The target was sirohydrochlorin cobaltochelatase from a Candidatus Manganitrophaceae bacterium, possibly a single domain of it: MTADKNALQNKDMTNALKSSNIIIVLAMHGTPPKDFPKTEHKELFEIRAALKHATNPSKALKARHDFLDKKMRLWPRTEKNDPFHFGSMALGHQLEKQSRFKVIVGFNEFCDPDLDKAIREAVGLADKKVLVTTPMMTRGGSHSKGDIPSAIAGVKKDFPKTDIIYAWPFPTSEIAGFLSAQIQVFL

The starting binder was a 92-residue minibinder: MRNDRLLEELLDKFDDFFDDVLDRIDDYGRKYGNERGARERKRDAREVARLQKRLARPIDDPDELREYVAGMVEFFKMFLDEFLDDLRDQAR

Predicted complex (target, then binder):
Amino acid sequence: MTADKNALQNKDMTNALKSSNIIIVLAMHGTPPKDFPKTEHKELFEIRAALKHATNPSKALKARHDFLDKKMRLWPRTEKNDPFHFGSMALGHQLEKQSRFKVIVGFNEFCDPDLDKAIREAVGLADKKVLVTTPMMTRGGSHSKGDIPSAIAGVKKDFPKTDIIYAWPFPTSEIAGFLSAQIQVFL
Amino acid sequence: MRNDRLLEELLDKFDDFFDDVLDRIDDYGRKYGNERGARERKRDAREVARLQKRLARPIDDPDELREYVAGMVEFFKMFLDEFLDDLRDQAR
């Protein structure tokens, strides 16, 4: 009785400690809001191009970039000025509902939170495991092969004990199955 | 060029403000013993101001032009505050 009770309590305590607080990060590309001031939008993109080619970039150009980038990230989003943002949040909500894990939506560009911030928030909430996924299902895209792995690698350097897993690539046959099912709806 | 007078007026006012920003950068550099940092900050600030003035010139809408120049002023206020904060952190 006592040995069996201790074994059951140890198994129950072990299961409770393994009760997964897994956090999902849904990585979206992001879009500029359509009502961002036109000339500041142009300026931001000119500065981004200049910084990309600079070997020793000016601190003021970097500061101006960060100022405009922050202004864009904090710019209020509406369904009119950024429908992609609301589509991203809706996808995140449905993923949370169907997976039963908390989902944090992060954006590669133009919108808060960025991928780095979203992954770090997820690490702070997770017991041990963070899963990063994206709707960019086809192989070879720069977002799915470059941007997302780079953000994960950056966070792993600071949090080596957290298991940050990139749930990618998708099997091509399963992508085709999903698209085929959608086509059947419209026949 | 329907905005030539407004553009000249706004850029002249910006230039007056910007000269004050450069003077304050020098004052902070002198106060905290970082005259090299001040010279570098002024050079870099002039680079951004030149870019912004170039982008302002073709703006035809008077309200857009006023908003863009106001944003230039807002940036350099923050740029100056950040330099002062950096100097104060070094002094600790």

The site was a mostly helical surface spanning target P37 to I47 and S58 to F67, faced by the binder's second and third helices. All structures and binding effects here, however plausible, are only predictions.

## Round 1: Y68->I

The short version for Y68->I: likely much worse binding. Binder Y68, on helix 3, had rested against target T39 and E40 and hydrogen-bonded to E43. The variant could not be placed reliably, perhaps because isoleucine has neither tyrosine's reach nor its hydroxyl.

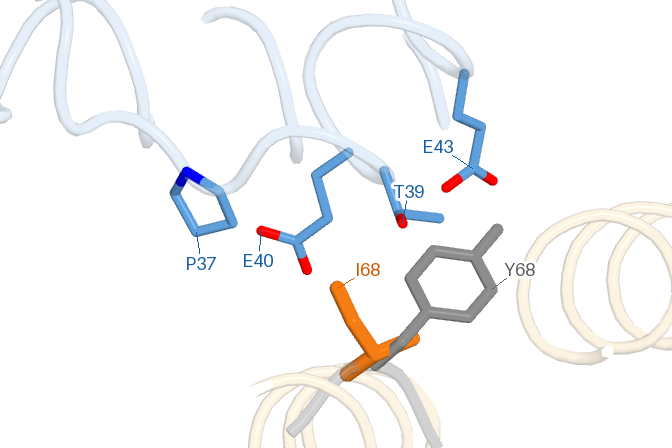
Y68->I near target T39, E40 and E43, with the old side chain gray, the new one orange and target residues blue. Here and below, any dashes link polar atoms that lie close in one sampled model; the text counts only contacts that most of the models share.

## Round 2: E47->P and E74->R

The predicted effect of E47->P with E74->R was strongly unfavorable. Binder E47 had hydrogen-bonded to target S58 and touched L61, while binder E74 lay against target F67. No dependable complex emerged. Proline may have disrupted helix 2, though the charge reversal could also have contributed.

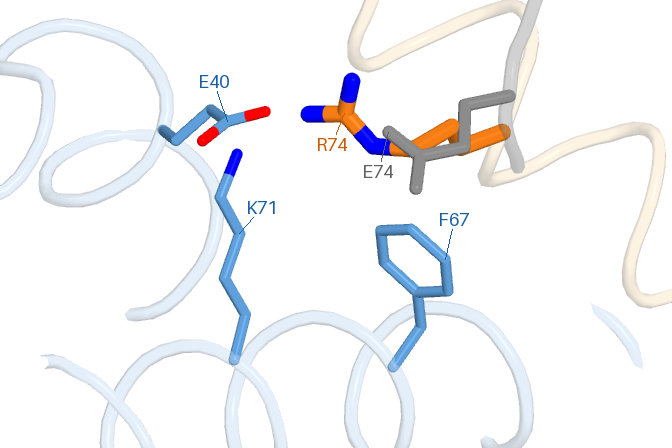
E74->R overlaid on the baseline pose, with target E40, F67 and K71.

## Round 3: E64->F and F75->Q

Built into the baseline, E64->F and F75->Q were predicted to loosen binding greatly. Binder E64 had hydrogen-bonded to target T39, and binder F75 had nestled among target A63, R64 and F67. The pose became uncertain. Polar glutamine seemed ill-suited to that largely nonpolar patch, but neither swap was tested alone.

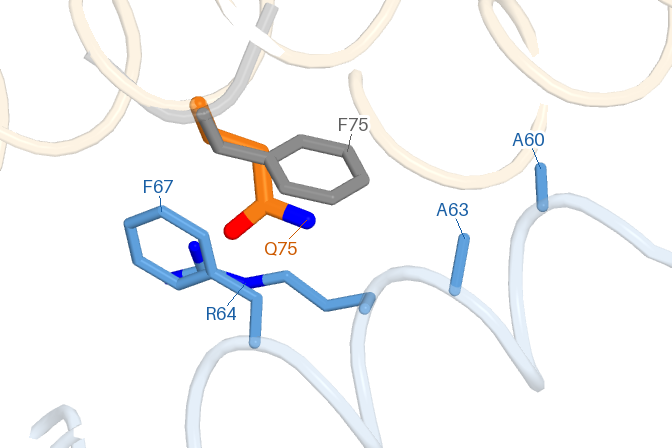
F75->Q overlaid on the baseline pose, with target A60, A63, R64 and F67.

## Round 4: L55->N and I59->E

In short, L55->N with I59->E likely made binding far worse. Binder L55 had leaned on target K42 and E43, and binder loop residue I59 on target T39. The model found no convincing placement. Even charged residues offer greasy carbon stems, which polar replacements would probably cover poorly.

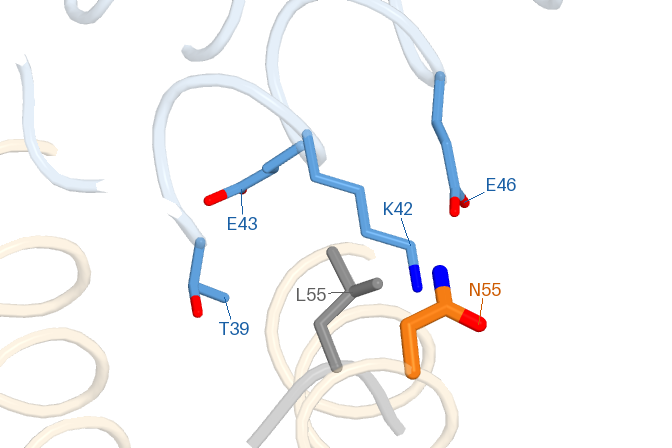
L55->N overlaid on the baseline pose, with target T39, K42, E43 and E46.

## Round 5: Q52->D and M78->P

Q52->D with M78->P went down as highly unfavorable for predicted binding. Binder Q52 had hydrogen-bonded to target E43, and binder M78 had touched target F67. The complex was left unresolved. Aspartate could have repelled E43, and proline could have kinked helix 3.

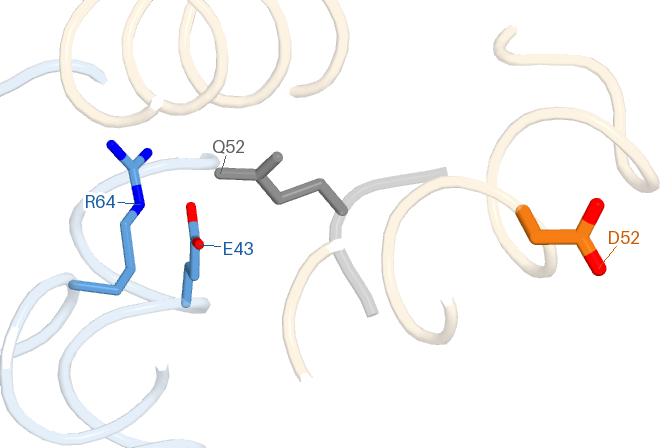
Q52->D overlaid on the baseline pose, with target E43 and R64.

## Round 6: Y68->E and M78->W

Added to the baseline, Y68->E and M78->W sharply weakened modelled binding, and no trustworthy pose remained. Glutamate at binder 68 would bring negative charge toward target E40 and E43, where tyrosine had fitted. Since round 1 had already implicated this position, tryptophan's bulk beside target F67 could not be judged.

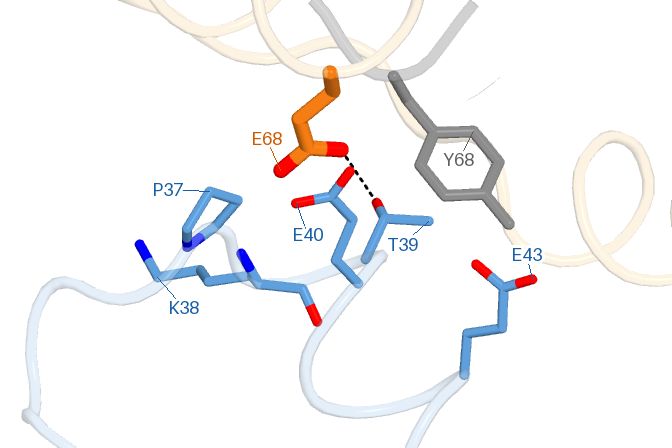
Y68->E near target T39, E40 and E43.

## Round 7: M78->Y and Q90->E

The upshot for M78->Y with Q90->E: likely better binding. Binder Y78 kept methionine's contact with target F67. Binder Q90 had lacked a steady partner, whereas E90 formed a salt bridge with target K59. Binder F83 also met target A63, and binder R41 settled against target K59 despite their like charges. The salt bridge was a plausible source of the gain, though not isolated. This became the baseline.

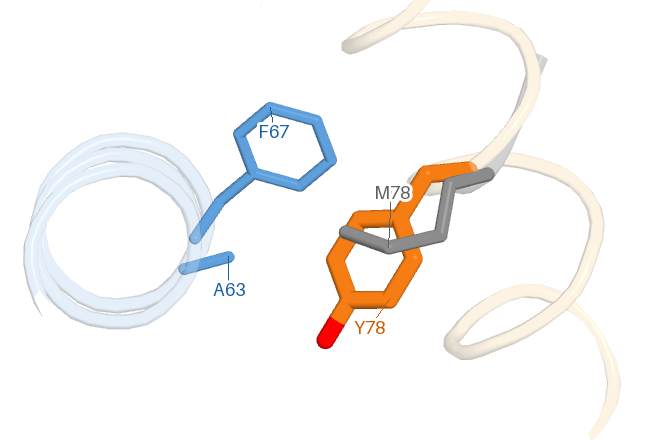
M78->Y near target A63 and F67.

## Round 8: F76->W

The computed effect of F76->W on binding was favorable. Binder F76, on helix 3, had made no lasting target contact, and tryptophan only grazed target A60. Meanwhile, binder D44 lost its contact with A60 and its hydrogen bond to the target K59 backbone, and binder Q52 lost its bond to target E43. These contacts did not explain the improvement. W76 joined the baseline.

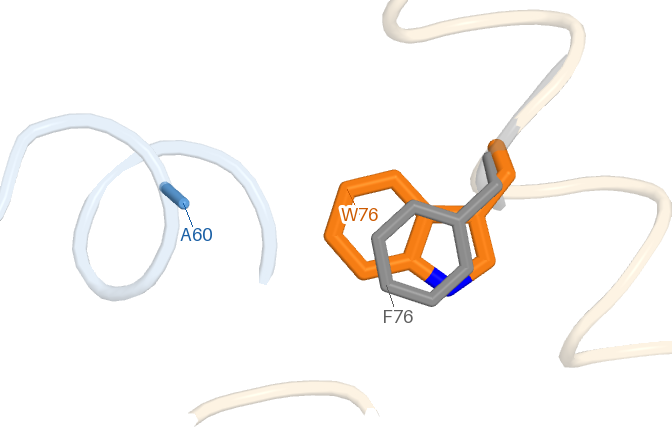
F76->W near target A60.

## Round 9: R41->W and F75->D

Introduced together, R41->W and F75->D were predicted to loosen binding severely. Binder R41 had lain along target K59, and binder F75 against target A63, R64 and F67. The variant had no reliable placement. Any relief from removing arginine's charge may have been outweighed by tryptophan's bulk or by burying aspartate.

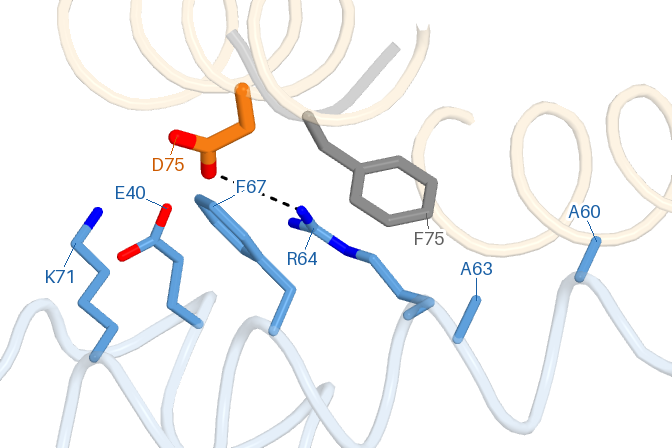
F75->D near target A60, A63, R64 and F67.

## Round 10: N3->S

The short version for N3->S: likely no change in binding. Neither side chain at this loop position near the binder's N-terminus held a target contact, which probably explained the indifference. The baseline kept N3.

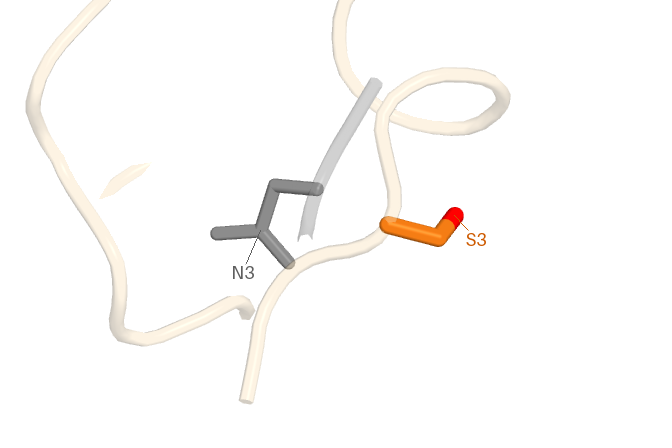
N3->S, with no target residue close enough to draw.

## Round 11: Y78->I

For Y78->I, the predicted effect on binding was essentially null. Isoleucine at binder 78 lay against target F67, as tyrosine and methionine had. Nonpolar contact apparently sufficed without an aromatic ring. The baseline retained Y78.

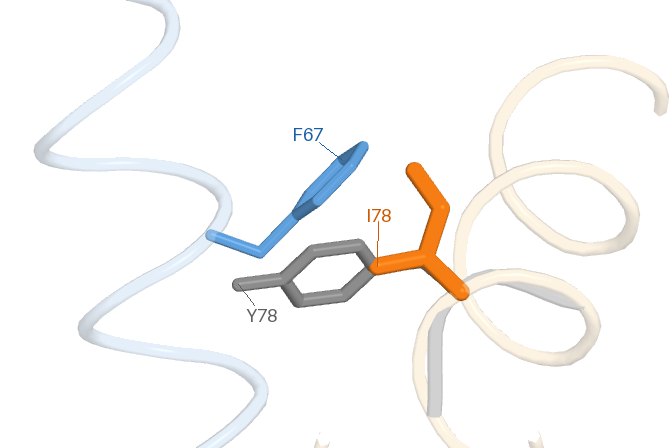
Y78->I beside target F67.

## Round 12: E64->K

Placed in the baseline, E64->K roughly preserved modelled binding. By then binder E64 only brushed target K38, and lysine found no steady partner. Tolerance of a charge reversal suggested a peripheral position. E64 stayed.

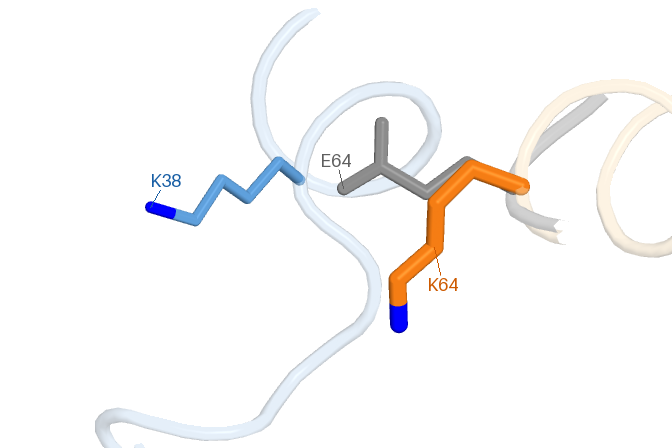
E64->K near target K38.

## Round 13: Y68->Q and F75->G

In brief, Y68->Q with F75->G likely made binding much worse. Binder Q68 hydrogen-bonded to target T39 but gave up tyrosine's packing and its bond to E43. Binder G75 left target A63 and scarcely reached R64 and F67. Binder I59 and F79 also lost contact with target T39 and A60, respectively. A new salt bridge from binder E74 to target K71, and binder F83 meeting A60, apparently could not make up for the missing rings.

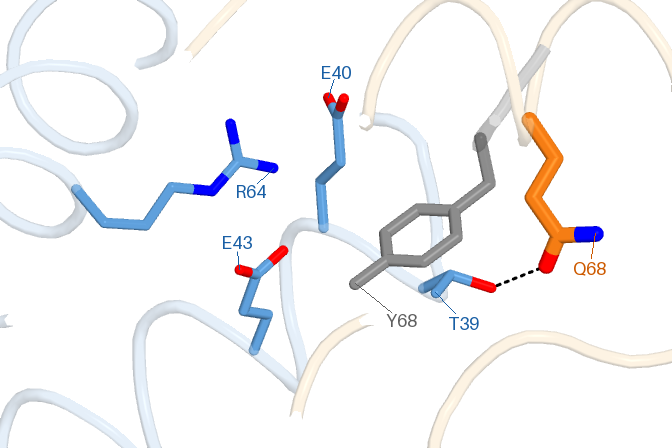
Y68->Q near target T39, E40, E43 and R64.

## Round 14: F75->I and D86->E

F75->I with D86->E registered as strongly unfavorable for predicted binding, leaving the pose in doubt. Binder D86 had only skimmed target K59, and its swap conserved charge. Suspicion therefore fell on binder 75, where branched isoleucine, though hydrophobic, might not span target A63, R64 and F67 as a flat ring did.

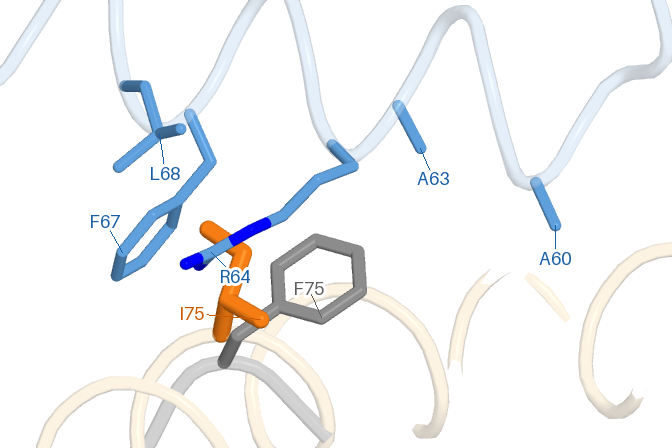
F75->I overlaid on the baseline pose, with target A63, R64 and F67.

## Round 15: F83->L

Engineered into the baseline, F83->L left expected binding about the same. Binder F83 had sat against target A63, which leucine only just reached. Close packing here seemed to add little, and F83 remained.

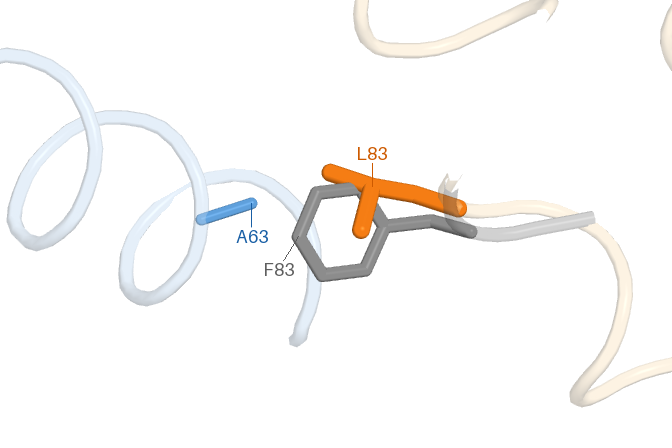
F83->L near target A63.

## Round 16: D44->L and E90->I

The short version for D44->L with E90->I: likely far worse binding. Binder D44 had touched target S58, and binder E90 had paired with target K59. No credible pose survived. Isoleucine could not form that salt bridge, but the starting design had docked without it, so placing greasy leucine beside polar S58 may also have mattered.

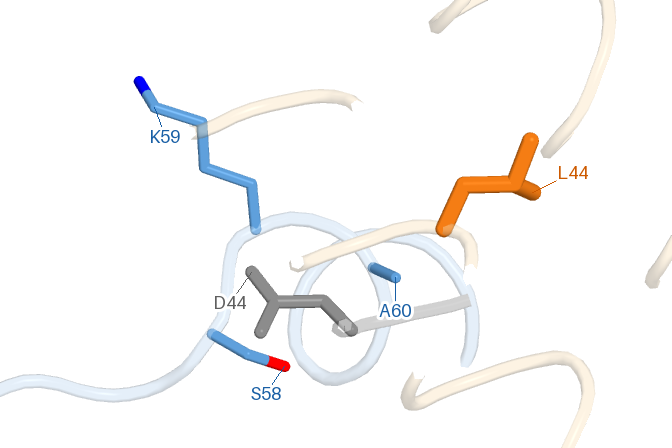
D44->L overlaid on the baseline pose, with target S58, K59 and A60.

## What the target wanted

The best design came from round 8 and carried M78->Y, F76->W and Q90->E. It had a confidently modelled interface and was predicted to bind far better than the start: MRNDRLLEELLDKFDDFFDDVLDRIDDYGRKYGNERGARERKRDAREVARLQKRLARPIDDPDELREYVAGMVEFWKYFLDEFLDDLRDEAR

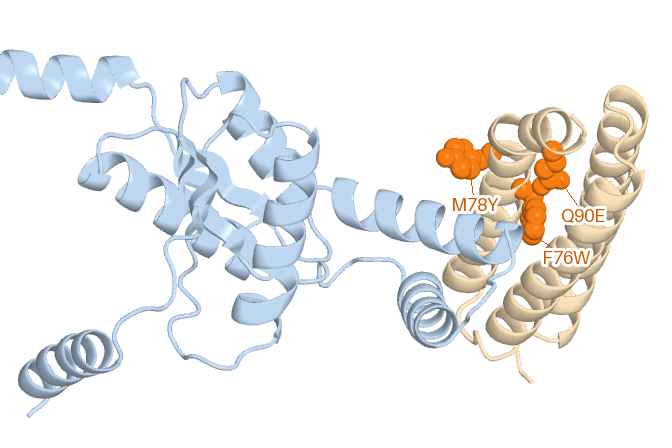
The final complex, with the target pale blue, the binder pale orange and side chains changed from the start as orange spheres.

The predictions favored two aromatic anchors on binder helix 3: Y68 against target T39, E40 and E43, and F75 against target A63, R64 and F67. Every variant replacing either fared far worse, although only Y68 was changed alone. Around them, binder V48, L51, L55, I59 and F79 supplied hydrophobic contact, and binder 78 accepted tyrosine or isoleucine against target F67. Tryptophan was preferred at binder 76, for unclear reasons, and the best design paired an acid at binder 90 with target K59. Binder 3, 64 and 83 tolerated the swaps tried.

Beyond losing the anchors, paired swaps suggested avoiding prolines in the interface helices, acids facing target E40 and E43, polar residues at binder 55 and 59, and hydrophobic replacements for binder D44 and E90.